Shaping a minibinder for a Knr4/Smi1-like protein

An isoleucine sits in a surface loop of our target, a Knr4/Smi1-like domain-containing protein from Bacillaceae. Flanked by a glycine and a proline, it offers a hydrophobic knob in a site otherwise rich in acidic side chains. We will follow a 63-residue minibinder designed against that site. All the structures and binding effects here came from computation, not measurement.

Here is the target: MNKAFKIIEDNIEEADFLGSVEENEIIEAENRLKLQFPESYKQFIKHYGLGDIFGEEIYGLGVEPLGIPSVIWITELLRKEMELPKDYLVIYNSGVNNEYHAIDCNPNENFGSVISFTEGISFKEQEINMEFSSFGEFFLKLLENNN

And here is the starting binder: MSKKEFYKLFSRFRRLREEIEAERGEEVTLKALFEANKDLLRKYLSEKQFEKFKRYTKLGDRR

Folding the sequences together gives this model.
Amino acid sequence: MNKAFKIIEDNIEEADFLGSVEENEIIEAENRLKLQFPESYKQFIKHYGLGDIFGEEIYGLGVEPLGIPSVIWITELLRKEMELPKDYLVIYNSGVNNEYHAIDCNPNENFGSVISFTEGISFKEQEINMEFSSFGEFFLKLLENNN
Amino acid sequence: MSKKEFYKLFSRFRRLREEIEAERGEEVTLKALFEANKDLLRKYLSEKQFEKFKRYTKLGDRR
Repeated sequence: MNKAFKIIEDNIEEADFLGSVEENEIIEAENRLKLQFPESYKQFIKHYGLGDIFGEEIYGLGVEPLGIPSVIWITELLRKEMELPKDYLVIYNSGVNNEYHAIDCNPNENFGSVISFTEGISFKEQEINMEFSSFGEFFLKLLENNN
Repeated sequence: MSKKEFYKLFSRFRRLREEIEAERGEEVTLKALFEANKDLLRKYLSEKQFEKFKRYTKLGDRR
């Protein structure tokens, strides 16, 4: 995460983040979603809340729970609309081909890994591959590819 | 407009759509409401905020 934060600070004019979020708001989100947020994603929320840089938006906290672009809003929406399993936390939409990224929050060896999927196809009916081992890897790659 | 004011404005915009739908008894999209208020929104939003607001109307219509 430190490398990612340096890229943000070196390119602050390209950034539009809401701002820092308190730990208790993260705990409330975890309780509502019935999952635990991995540490690298919590570090992002604590520093920046939610927002975009280089035109790439990361869902997070700092707005009302069902407000756009809350991570709660999008995760609960996709649980309802495409039967997203309850252990996935939706953090990113590329804006291309309805592609989303989610963190696998299952309390197993894959905890914190990032997968991609397509909206408009049932989650059960599409092939799900681990793209990154952590949010931190995903976010750093996203920043490096768009810098 | 400040970042917090931006998100509050969008939340009020969504509530306005719901109120109009309830009053008319028919569906009203955020896109239609955005187009109807486009000139006013351009007045108060930066270019970047205006494009973000437009994008959020599309997301809000996907409910």

That isoleucine is the target's I68, and the binder surrounded it with F10 and R14 from helix 1 and Y56 and L59 from helix 3. Each candidate was made from the best design up to that point, which we will call the parent sequence.

The first candidate combined K52M in helix 3 with R62E in the binder's tail. K52 had formed salt bridges with target D16 and D52, while R62 had paired with target E119 and hydrogen-bonded to target Y100. After these mutations, the predicted affinity was far lower, and no reliable bound arrangement emerged. Both removed positive charge facing acidic residues, a plausible cause, though their shares could not be separated.

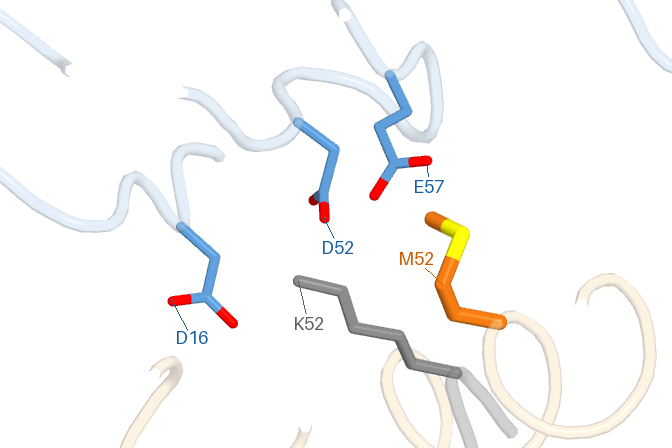
K52M near target D16, D52 and E57, with the old side chain in gray, the new one in orange and target residues in blue. The close-ups each come from a single predicted structure, whose polar contacts are dashed; the text goes by what most predictions agree on, which may be fewer bonds.

Next came R63K, at the binder's last residue, where the arginine only grazed target E81. Following this mutation, the modelled complex was about equally stable. The lysine grazed E81 too, so little seemed to have changed, and the parent sequence stayed.

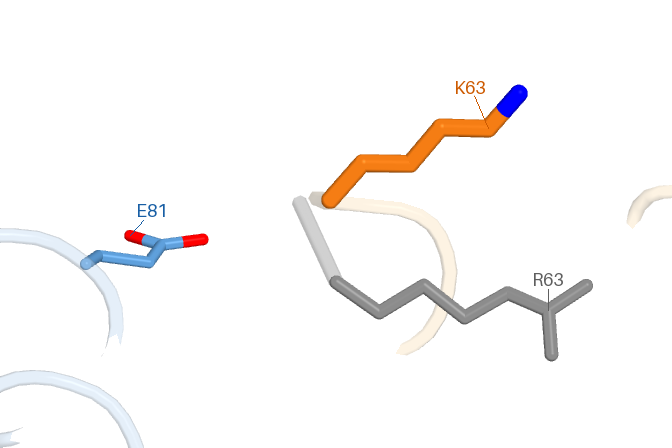
R63K beside target E81.

R55I replaced a helix 3 arginine that formed a salt bridge with target E57. The resulting complex was predicted to be looser than with the parent sequence, and the binder could not be placed with confidence. Presumably a short hydrocarbon side chain had nothing to offer the carboxylate.

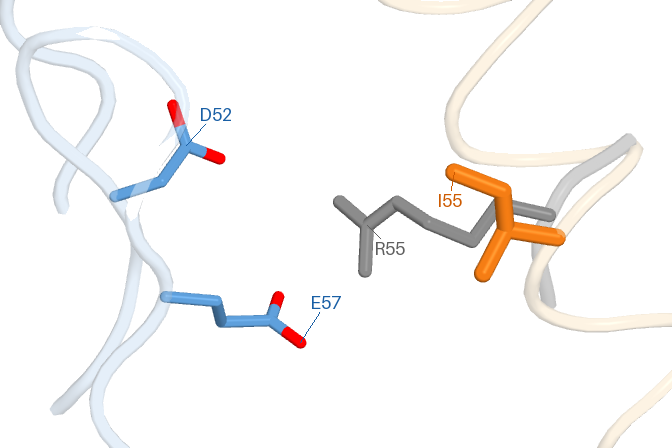
R55I with target D52 and E57.

The same arginine became lysine in R55K, alongside T29S in a binder loop that had no lasting contact with the target. After these mutations, the computed affinity was about the same, and neither was kept. K55 preserved the salt bridge to target E57, suggesting that either positive side chain would serve at this stage.

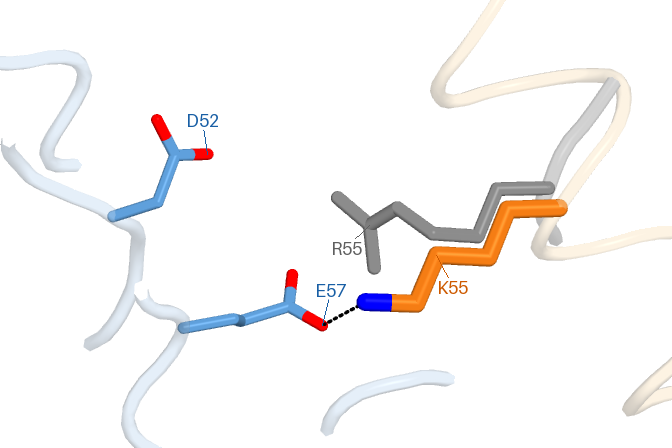
R55K with target D52 and E57.

F10Y and Y56M changed the aromatic residues around target I68. F10 had rested on that isoleucine, while Y56 had lain against target E57, I68 and P69 and hydrogen-bonded to E57. Following the pair, the complex was predicted to be less stable. The binder shifted, leaving Y10 without a steady partner and M56 just brushing target D52. New hydrogen bonds to the target loop's backbone apparently could not make up for the lost packing.

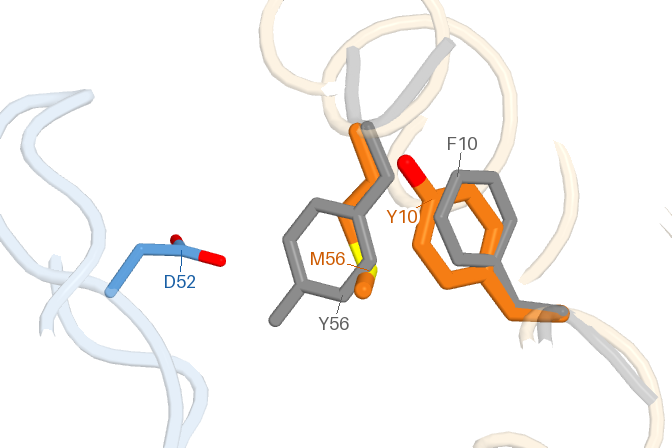
Y56M and F10Y with target D52, the old binder superimposed on the new pose.

Y7H altered a helix 1 tyrosine nestled among target L18, L50, V63 and P69. The modelled complex was likely tighter than with the parent sequence, and the mutation was carried forward. The smaller histidine touched only V63, and binder K3 lost its packing against L18, so the contacts did not explain the gain.

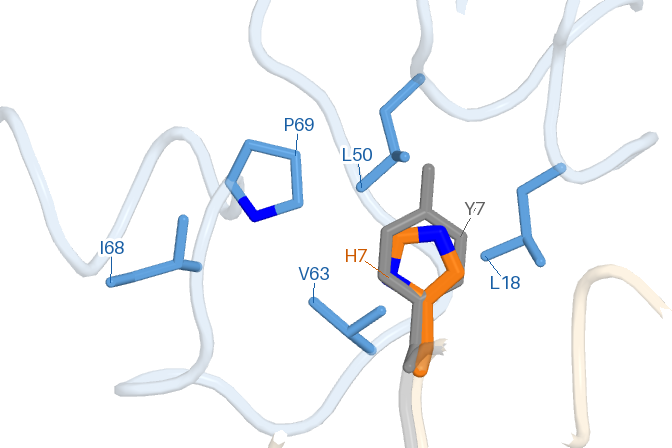
Y7H among target L18, L50, V63, I68 and P69.

G60Y put a large ring in helix 3, where glycine had scarcely reached target I68. After this mutation, the predicted affinity was higher, and the candidate became the parent sequence. Y60 lay against target I68 and W73 and hydrogen-bonded to target E57. Tyrosine probably suited this mixed surface by offering both a nonpolar face and a hydroxyl. Elsewhere, binder H7 and K48 gained hydrogen bonds to the target backbone, while R55 gave up its salt bridge to E57.

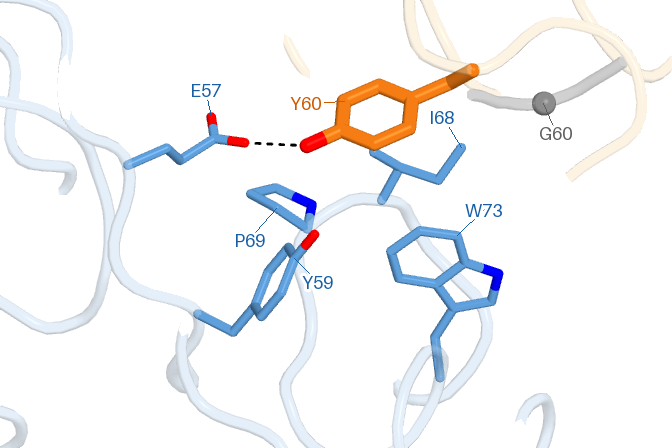
G60Y with target E57, Y59, I68, P69 and W73.

The next candidate joined R14E with K52R. R14 had leaned on target I68, and K52 had bridged target D16 and D52. Following these mutations, the computed complex was far less stable. Both new side chains kept those partners, but binder H7, S11 and K48 lost hydrogen bonds. An added negative charge may have been unwelcome near this acidic surface, though the pair could not establish that.

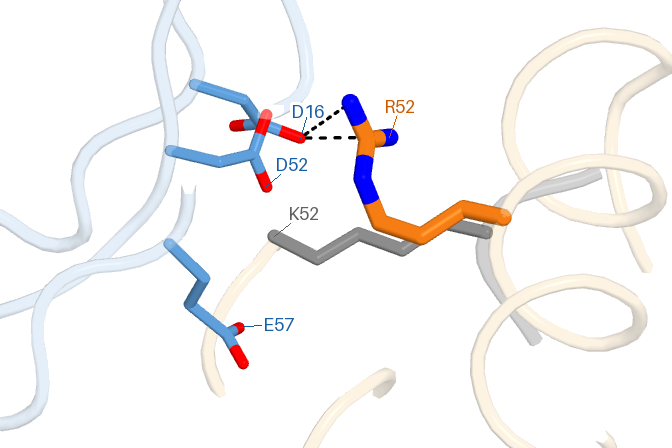
K52R, made together with R14E, near target D16, D52 and E57.

K52R was then made alone, again replacing the lysine between the target's aspartates. The complex was predicted to be far looser than with the parent sequence. Yet R52 retained those salt bridges, added another to target E57 and hydrogen-bonded to the backbone of target D16. The contacts did not account for the loss, although the broad guanidinium group may have fitted less comfortably than lysine's compact tip. This mutation was enough for a large setback without R14E.

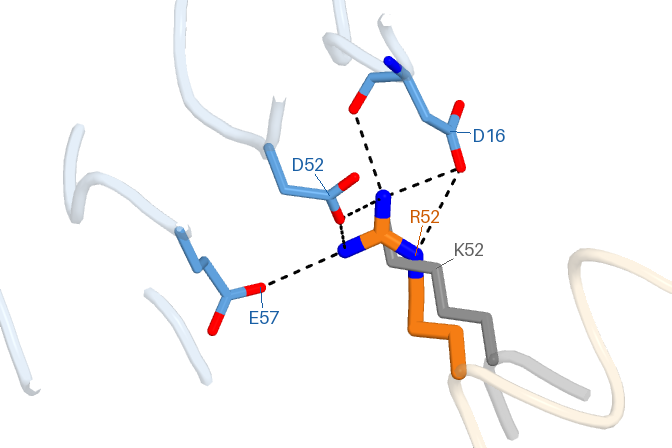
K52R alone, near target D16, D52 and E57.

K3P came near the start of helix 1, where lysine had paired with target D16, hydrogen-bonded to the backbone of target F17 and touched target L18. After this mutation, the expected affinity was lower. Proline rested against F17 and L18 but made neither polar interaction, which probably explained the cost.

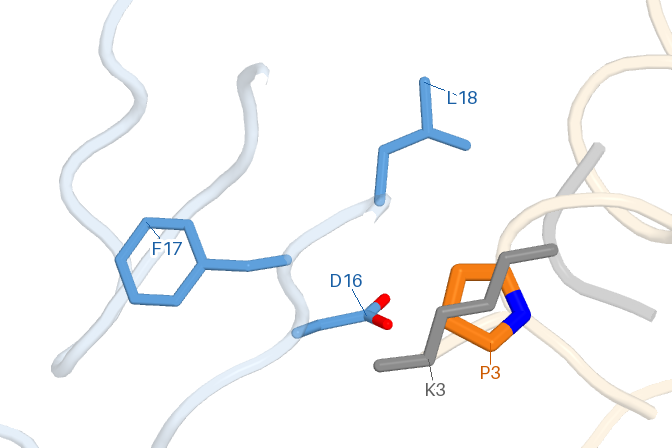
K3P beside target D16, F17 and L18.

K48Y and Y60H arrived together in helix 3. K48 had hydrogen-bonded to the backbone of target A15, and Y60 had engaged target E57, I68 and W73. Following these mutations, the modelled complex was much less stable. Y48 found target D16 and D52, while H60 packed against target G67, I68 and W73 without bonding to E57. Histidine may have been too short to do both jobs, but either mutation could have been responsible.

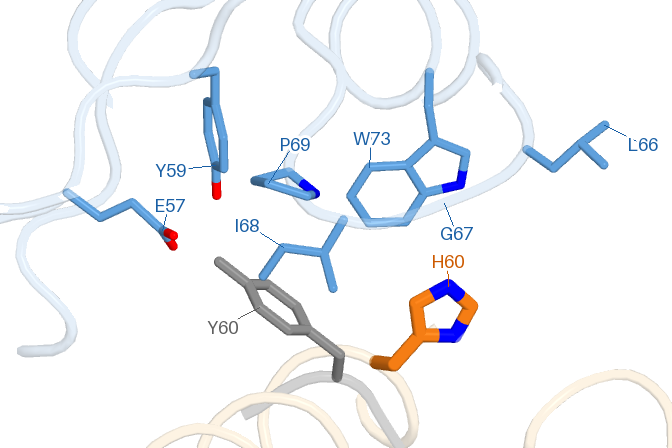
Y60H with target E57, G67, I68, W73 and their neighbors.

K52E reversed the charge of the lysine bridging target D16 and D52. The complex was expected to be far looser than with the parent sequence, and no dependable binding position was found. Repulsion among the neighboring carboxylates was the natural inference.

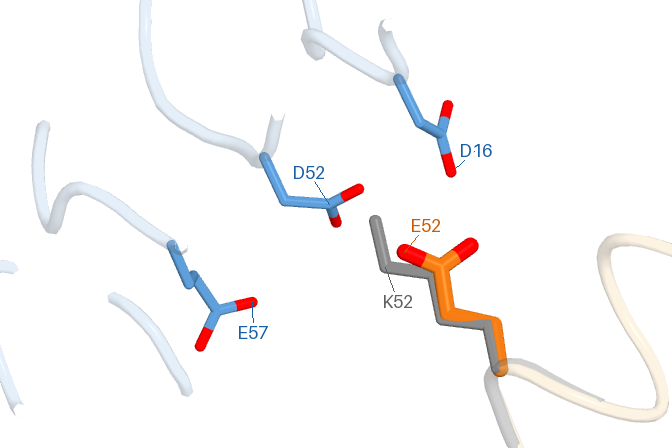
K52E near target D16, D52 and E57, the variant superimposed on the earlier pose.

H7Y restored the original tyrosine, accompanied by L59Q in helix 3. H7 had by now been touching target V63 and P69 and hydrogen-bonding to the backbone of I68, whereas binder L59 no longer had a steady partner. After these mutations, the predicted affinity was higher, and both entered the parent sequence. Y7 again spanned target L18, L50, V63 and P69, Q59 skimmed target E57 and N93, and binder Y60 gained a hydrogen bond to target Y59. Histidine had been favored earlier, so perhaps Y60 had changed the context, or perhaps glutamine better suited its polar surroundings. Neither mutation could be credited alone.

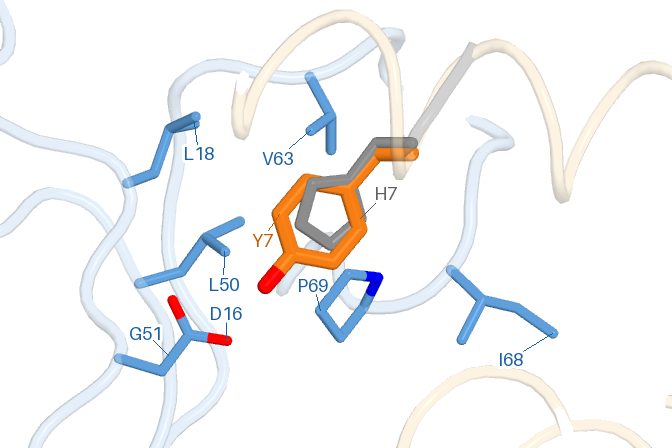
H7Y among target L18, L50, V63, I68 and P69.

K52R returned, this time with Y56R. K52 still bridged the target's aspartates, and Y56 both touched and hydrogen-bonded to target E57. Following these mutations, the complex was predicted to be far less stable. R52 kept the aspartates and R56 formed a salt bridge with E57, but binder K48 and Y60 lost hydrogen bonds to target A15 and Y59, respectively. Given its earlier showing, K52R may have been sufficient cause, leaving the effect of Y56R unknown.

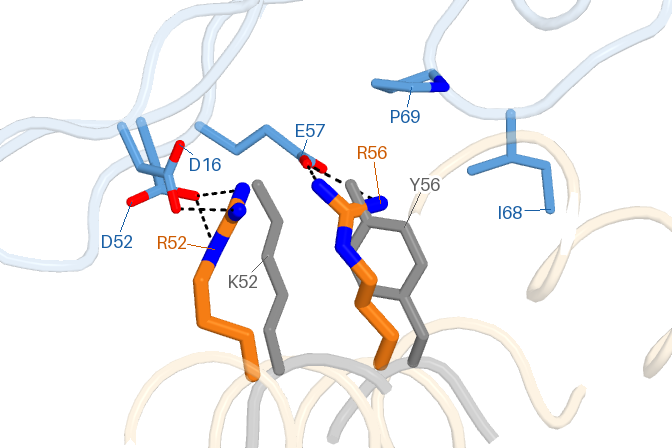
K52R and Y56R with target D16, D52, E57, I68 and P69.

Y7W enlarged the ring lying among target L18, L50, V63 and P69. The modelled complex was likely much looser than with the parent sequence. Tryptophan kept V63 and P69 and reached target I68, but left L18 and L50. It was probably too bulky to sit where the smaller rings had.

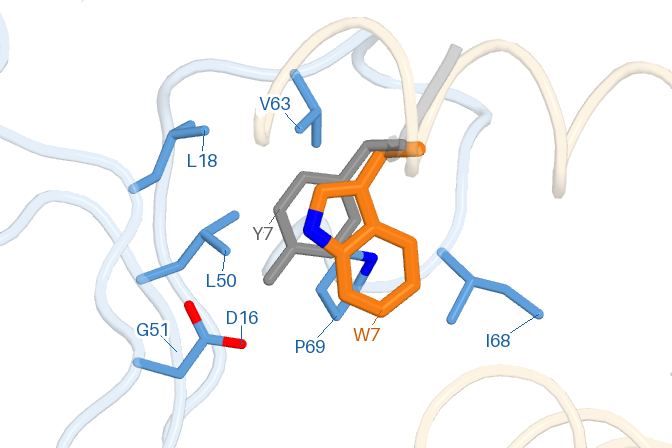
Y7W among target L18, L50, V63, I68 and P69.

F10L was paired with R63Q. F10 had rested on target I68, and R63, once peripheral, now lay along target W73 and L77, hydrogen-bonding to target Y100 and pairing with target E119. After these mutations, the computed affinity was lower. L10 still touched I68, but Q63 kept only L77, and binder Y60 lost its bond to target E57. Losing arginine's reach and charge was a plausible cause, though the smaller leucine may have contributed.

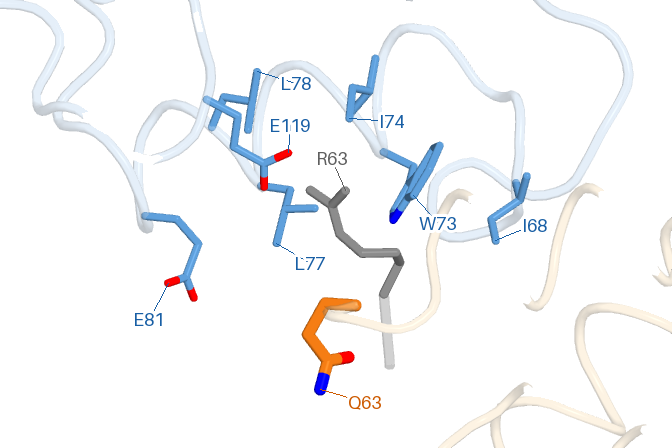
R63Q near target W73, L77, E81 and E119.

K48F replaced the helix 3 lysine that hydrogen-bonded to the backbone of target A15. Following this mutation, the predicted complex was about equally stable, and the parent sequence was retained. F48 settled against target D16, perhaps offsetting the lost hydrogen bond with packing.

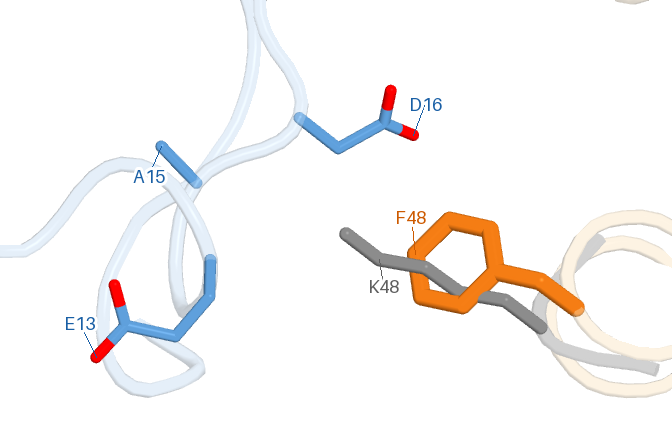
K48F beside target E13, A15 and D16.

The best design overall was therefore the candidate made by H7Y and L59Q. With position 7 back at tyrosine, it differed from the start only by L59Q and G60Y, yet it was predicted to bind far better, with a confidently modelled interface.

Here is its sequence: MSKKEFYKLFSRFRRLREEIEAERGEEVTLKALFEANKDLLRKYLSEKQFEKFKRYTKQYDRR

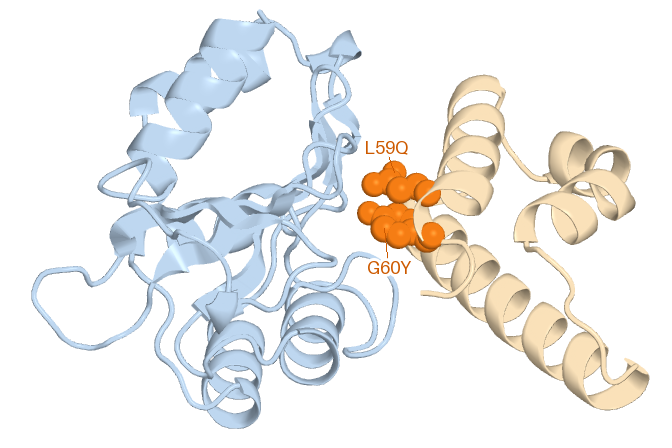
The final complex, with the target in pale blue, the binder in pale orange and side chains that differ from the start as orange spheres.

So what does this target want from a binder? The predictions favored lysine at binder position 52, facing target D16 and D52. Every candidate that replaced it fared far worse, even with arginine. They also favored tyrosine at position 60, covering target I68 and W73 while hydrogen-bonding to target E57 and Y59. Binder position 7 accepted tyrosine or histidine, but tryptophan was disfavored, and lysine did better than proline at position 3.

The case for keeping the binder's aromatic F10 and Y56 and its positively charged tail was less direct, because the losses there came from paired mutations. Position 48 tolerated phenylalanine, and position 55 preferred a positive side chain while it paired with target E57. Overall, the predictions favored well-fitted rings around the target's isoleucine loop and positive charges facing its acids, and they argued against placing a carboxylate opposite those acids or assuming that a larger side chain of the same kind would do the same job.